A cysteine lies at one end of this binding site, beside a strand carrying two isoleucines and a glutamine. It belongs to the target, the purine-binding chemotaxis protein CheW from a Leptospiraceae bacterium.

Target sequence: MTRSQYLTFHLGSEDYGIEILNVKEIIQYSGVTNVPRTPDYVLGVINLRGNVVPVLDLLNLFGEDHIRQTKRTCIIIVEIEDAGEAMQAGLIVDEVDEVIGLGPDEIEKAPSFGSGTRTRFIKAMGKLGERFIILLDLTRIIAPDELHVFKDEGGGD

Starting binder, a 68-residue minibinder: SEEMERALARLADRLAQEVDLNADIDELYESWRKELLSRGVTQKEFEDFFNLFYARLKERELREFLNQ

All structures here were computed, and each gain or loss in binding is a prediction model's judgment of the interface, never a measurement.

The binder addressed the site with its third helix. Its N51 and Y54 lay against the target's L21, Y54 and K58 against I20, A55 against Q5, E59 against V99, and L62 against V96 and E98. Binder F65 covered the target's I26, I27, Q28 and that cysteine, C74. Binder Y54, K58 and E61 also hydrogen-bonded to the target backbone at V23, K24 and I26, respectively. Every change was made to the binder and compared with the best version so far, the working design.

## Round 1: E61D and L62F

With E61D and L62F, binding dropped, per the model. E61 had reached the backbone of target I26, and L62 had rested on V96 and E98; the variant had no reliable placement. Aspartate may have been too short or phenylalanine too bulky, but the pairing left that open.

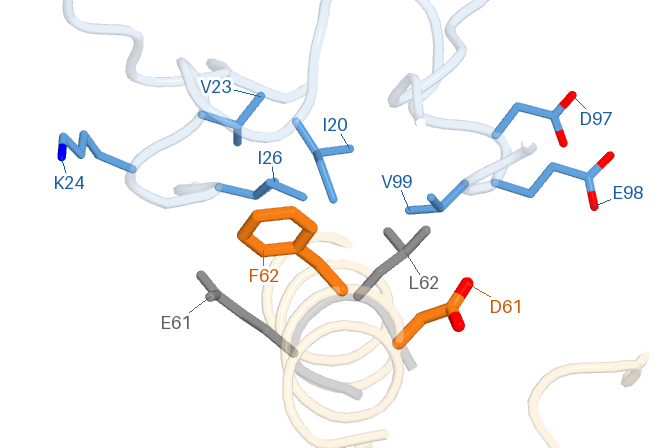
L62F and E61D near target I26, D97 and E98, with old side chains gray, new ones orange and target residues blue. In every panel, a dashed line is a polar contact in that particular model; the description keeps to bonds found in a majority of the models.

## Round 2: R56F and K58L

Against the working design, R56F with K58L was predicted to make a poorer binder. R56 had only grazed target Q5, whereas K58 had lain along I20 and bonded to the K24 backbone. Leucine's side chain cannot make that bond, a plausible but unisolated reason why the model found no convincing pose.

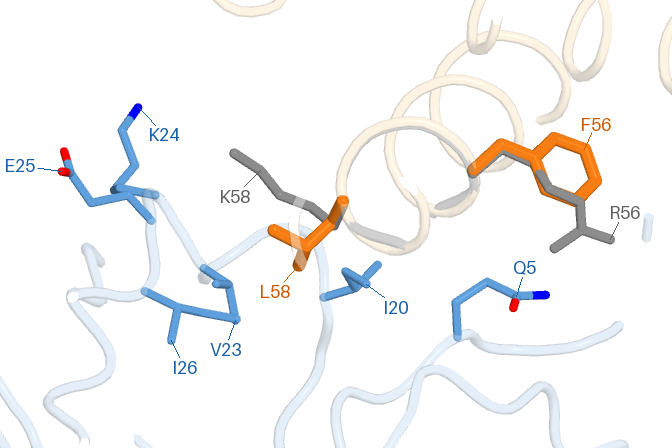
K58L and R56F beside target Q5, I20 and K24.

## Round 3: N51T

For N51T, predicted affinity improved greatly. Asparagine had touched target L21; threonine kept that contact and added Q5, while binder A55 picked up I20. Threonine's compact, branched side chain, with its methyl group, probably fitted this partly hydrophobic spot better. N51T entered the working design.

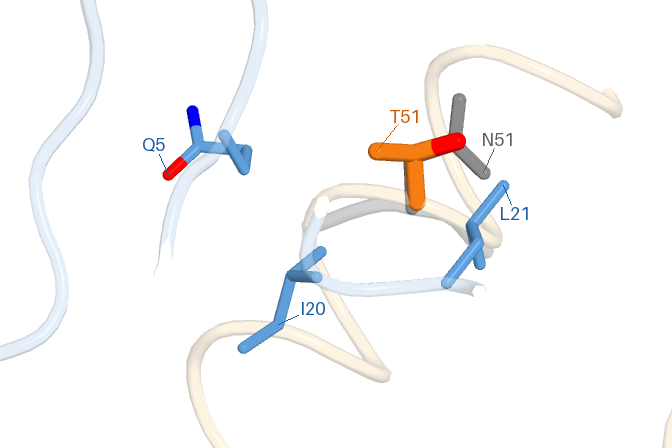
N51T among target Q5, I20 and L21.

## Round 4: Y54L

With Y54L, the binder was expected to hold the target far more loosely. Tyrosine had covered target I20 and L21 and bonded to the V23 backbone, and with leucine no dependable pose emerged. Hydrophobicity alone was evidently insufficient: the position seemed to need the broad ring, its hydroxyl, or both.

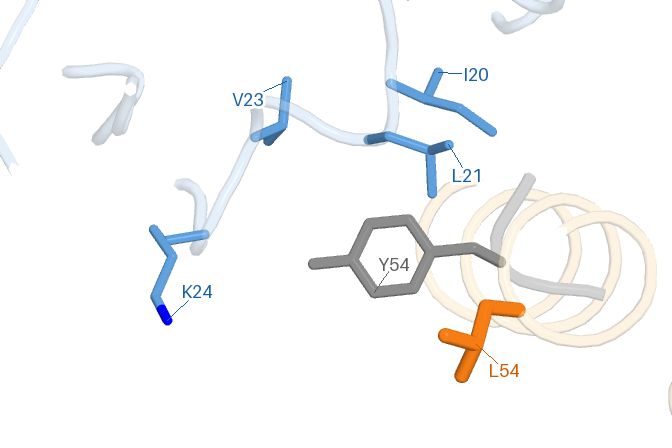
Y54L next to target I20, L21 and V23.

## Round 5: A55W and F65M

When A55W and F65M were tried, modelled binding fell sharply. A55 had sat against target Q5 and I20, and F65 against the patch around C74; the new complex could not be placed with confidence. Tryptophan might have crowded the first site, or flexible methionine covered the second poorly.

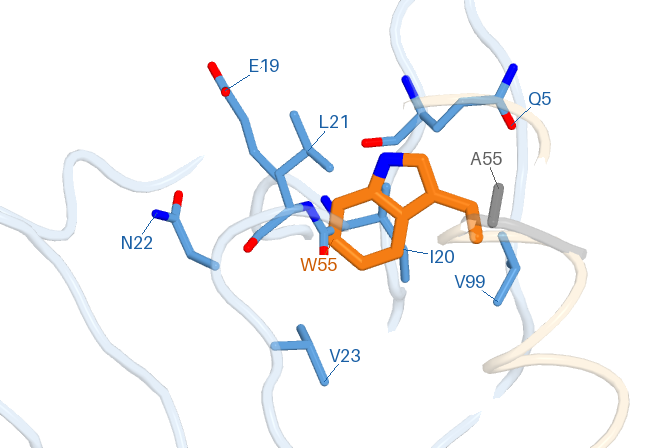
A55W, overlaid on the earlier pose, near target Q5, I20 and L21.

## Round 6: K58Y

K58Y was predicted to leave a much poorer binder than the working design, and its pose was uncertain. Lysine's slender chain had followed target I20 while its tip bonded to the K24 backbone. A rigid ring presumably could not do both jobs in the same space.

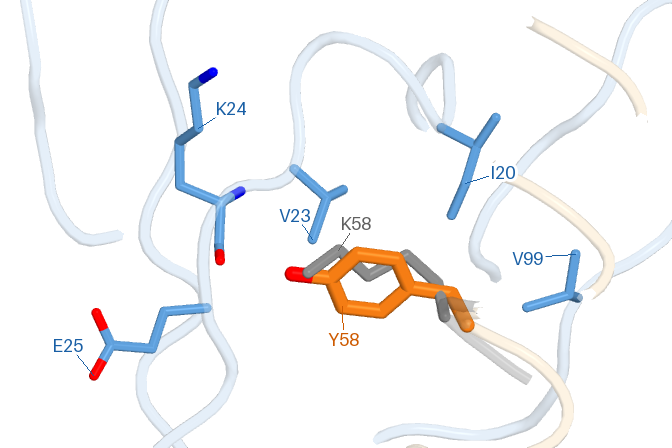
K58Y beside target I20, V23 and K24.

## Round 7: E5Q and K58R

Under E5Q and K58R, computed affinity diminished greatly, with no trustworthy pose. Binder E5, in the first helix, had no stable target contact, so suspicion fell on position 58, though without proof. Arginine keeps the positive charge, but its wide, flat tip may not have fitted where lysine met the K24 backbone.

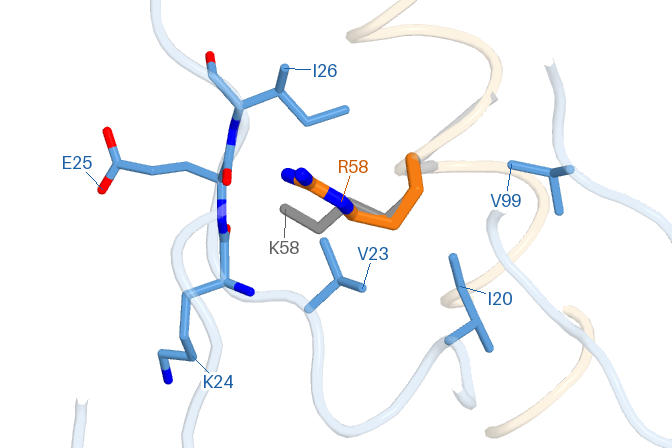
K58R, overlaid on the earlier pose, near target I20 and K24.

## Round 8: D48P

The D48P variant bound far more weakly in the prediction and found no settled position. Aspartate had hydrogen-bonded to target T2. Proline removed that option and, lacking a backbone amide hydrogen, probably also distorted the helix that carried the interface.

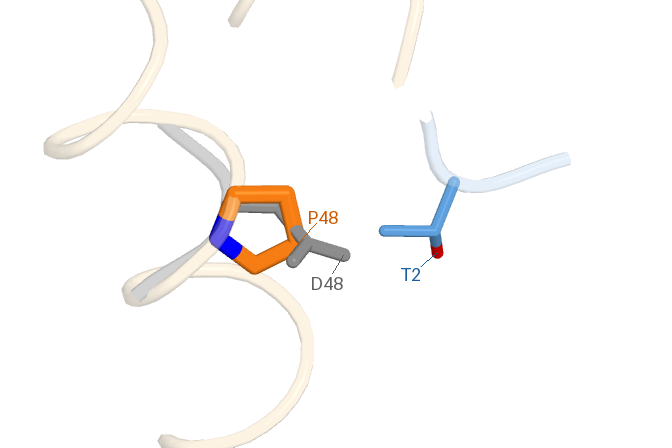
D48P, overlaid on the earlier pose, beside target T2.

## Round 9: F65R

On trying F65R, binding dropped steeply, per the model. Phenylalanine had spread across target I26, I27, Q28 and C74, whereas the arginine variant could not be reliably positioned. A flexible, charged side chain was likely a poor cover for this largely nonpolar patch.

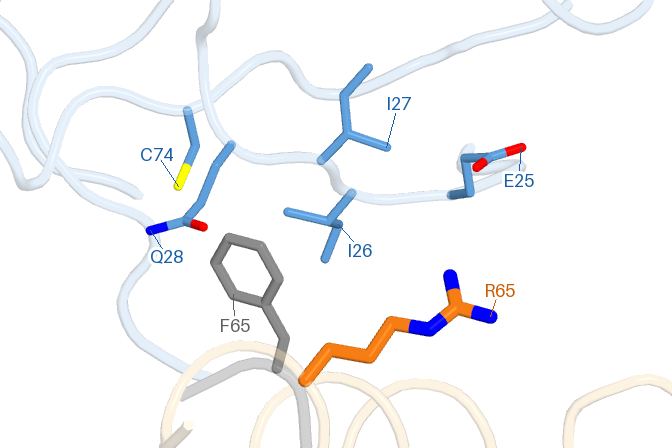
F65R facing target I26, I27, Q28 and C74.

## Round 10: E59Q

Relative to the working design, E59Q was predicted to leave binding about the same. Glutamine lay against target V99 as glutamate had, and added a hydrogen bond to its backbone. The charge therefore seemed dispensable, and the extra bond brought no evident benefit. E59 was kept.

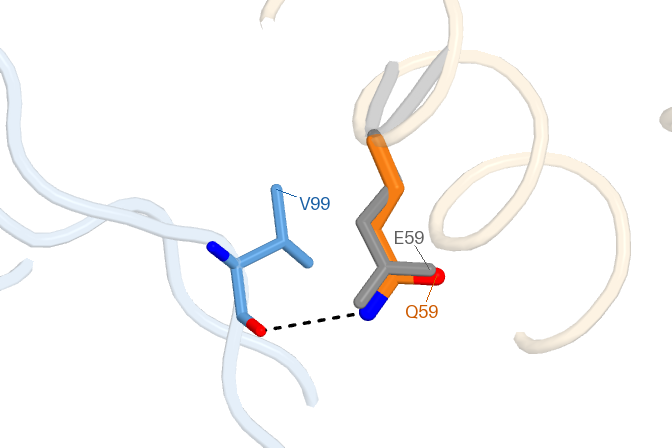
E59Q against target V99.

## Round 11: E61L and L62K

For E61L with L62K, predicted affinity was greatly reduced, and no credible pose remained. Leucine could not replace E61's bond to the target's I26 backbone, and lysine brought a charge to where L62 had met V96 and E98. Either mismatch could have been responsible.

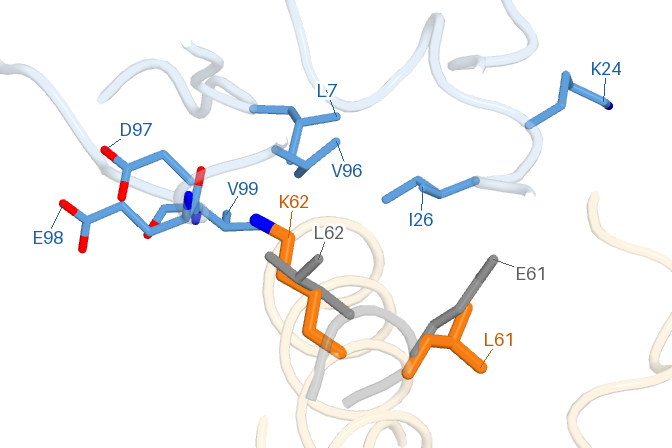
L62K and E61L, overlaid on the earlier pose, near target I26, V96 and E98.

## Round 12: Y29R and L66K

With Y29R and L66K, the binder was expected to grip the target more tightly. Position 29, in the second helix, made no lasting target contact before or after. L66 had made none either, but K66 lay on target V96 and bonded to the D97 backbone. Binder F50 also gained a contact with L21 as T51 lost its own.

Lysine's long nonpolar stem and hydrogen-bonding tip offered the likeliest explanation, although neither change was tested alone. Both joined the working design.

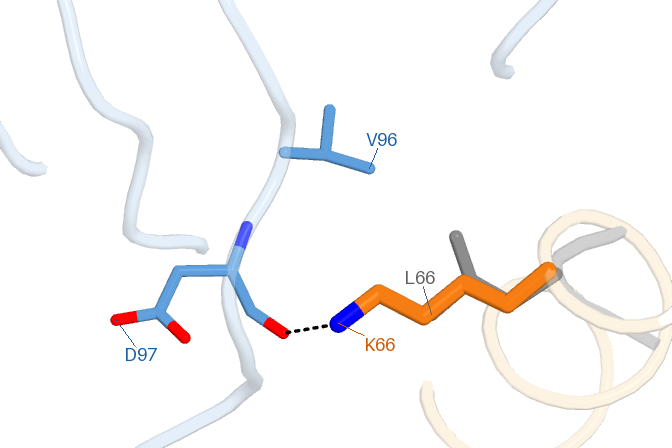
L66K beside target V96 and D97.

## Round 13: A55E

When A55E was tried, computed binding fell heavily. Glutamate kept alanine's contact with target Q5 and also reached I20, but its neighbors rearranged. Binder F50 lost L21, Y54 lost I20, and T51 traded Q5 for L21, while K58 gained packing against K24 and L62 against L7. The larger, charged side chain probably disturbed a close fit, and the new contacts did not compensate.

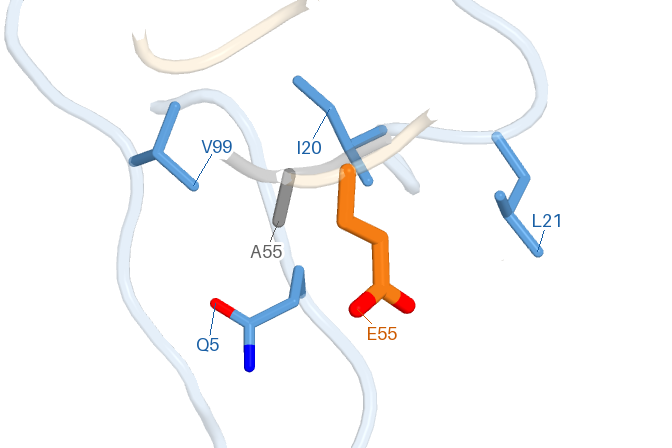
A55E among target Q5, I20 and L21.

## Round 14: N22D and E59Q

Against the working design, N22D with E59Q was predicted to give an essentially unchanged binder. Binder position 22, in a loop, had no regular target contact in either form. Q59 stayed on V99, this time without the backbone bond, and K58 lost a contact with V23. Position 59 again appeared tolerant of the amide, and neither change was retained.

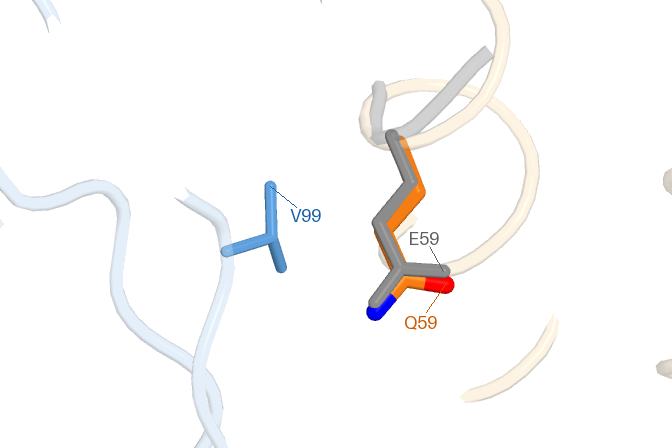
E59Q next to target V99.

## Round 15: Y54L and E61D

Under Y54L and E61D, modelled affinity declined greatly and the pose became unreliable. The changes replaced the side chains that had bonded to the target backbone at V23 and I26. Since Y54L alone had been very costly in round 4, this said little about aspartate at 61.

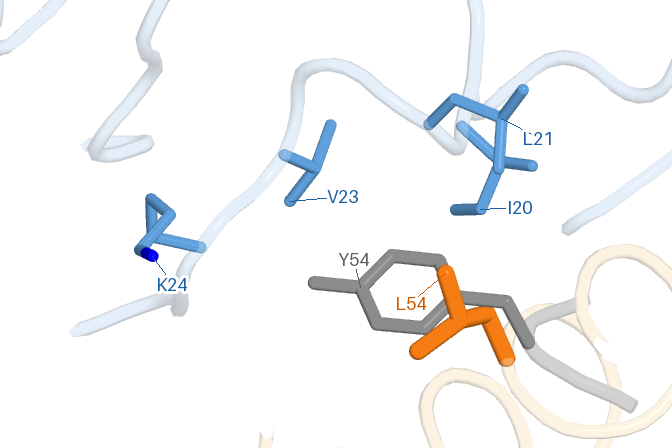
Y54L near target I20, L21, V23 and K24.

## Round 16: F65R

Applied to the updated working design, F65R was predicted to bind far more loosely. This time a pose could be examined. Phenylalanine had covered target I26, I27, Q28, C74 and V96; arginine merely brushed these, missing V96 altogether. Binder E61 also lost its bond to I26, although T51 regained L21. The ring thus seemed both to cover the patch and to steady a neighboring hydrogen bond.

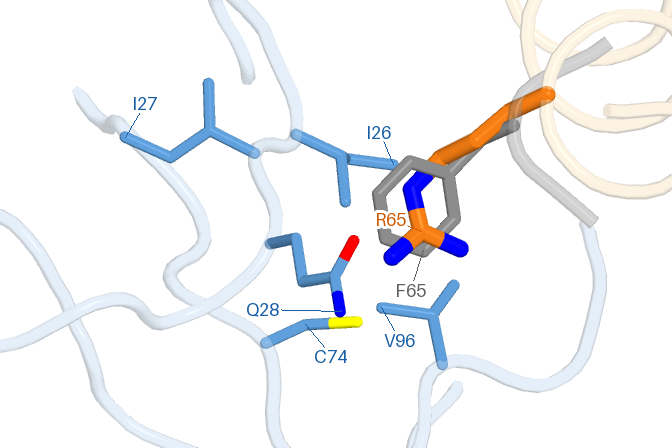
F65R opposite target I26, I27, Q28, C74 and V96.

## Round 17: Y54L and R56Y

With Y54L and R56Y, binding dropped sharply, per the model, which settled on no clear pose. R56 had no persistent target contact to lose, while Y54 had engaged I20, L21 and the V23 backbone. Losing Y54 was probably enough, and tyrosine at 56 offered no rescue.

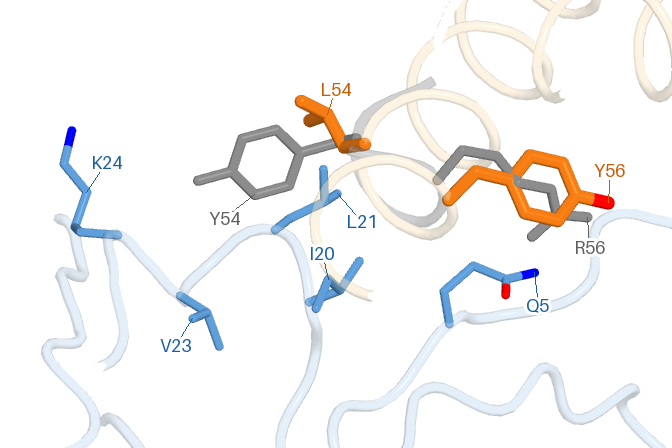
Y54L and R56Y near target Q5, I20, L21 and V23.

## Round 18: L62G

L62G was predicted to make a much poorer binder than the working design, with no secure placement. Leucine had filled the space against target V96 and E98. Glycine offers no side chain and tends to destabilize helices, so both packing and helix shape may have suffered.

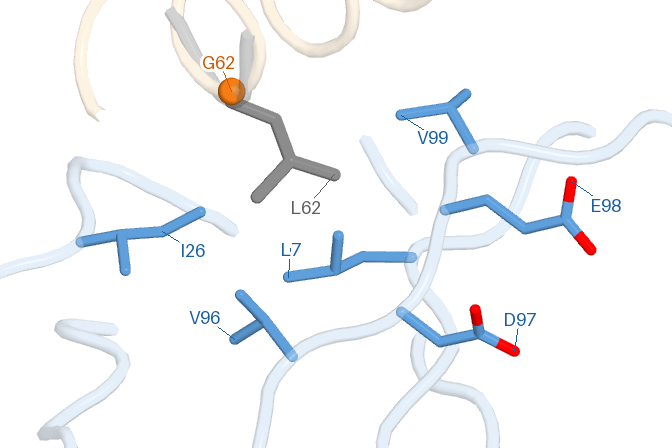
L62G, overlaid on the earlier pose, near target V96 and E98.

## What the target wanted

The best design came from round 12 and carried Y29R, N51T and L66K. It had a confidently modelled interface and was predicted to bind far better than the start.

Final binder: SEEMERALARLADRLAQEVDLNADIDELRESWRKELLSRGVTQKEFEDFFTLFYARLKERELREFKNQ

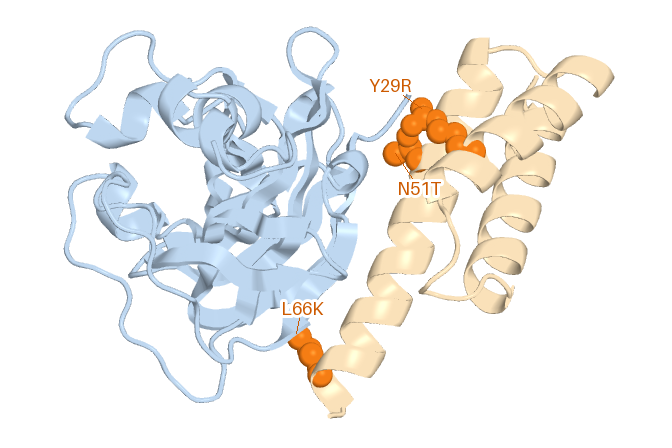
The final complex, with the target pale blue, the binder pale orange and side chains that differ from the start as orange spheres.

The predictions favored an intact third helix combining nonpolar packing with hydrogen bonds to the target's backbone. On the binder, that meant tyrosine at 54 for target I20, L21 and V23, slender lysine at 58 for I20 and K24, leucine at 62 for V96 and E98, and phenylalanine at 65 for the C74 patch. Glutamate at 61, bonded to I26, belonged to this pattern but was never changed alone.

Near target Q5, the model preferred small side chains, threonine at 51 and alanine at 55. Lysine at 66 appeared useful against V96 and D97, though only tested alongside Y29R, and position 59 accepted glutamate or glutamine. The predictions argued against proline at 48, leucine at 54, bulk or charge at 55, replacing K58, glycine at 62 and arginine at 65.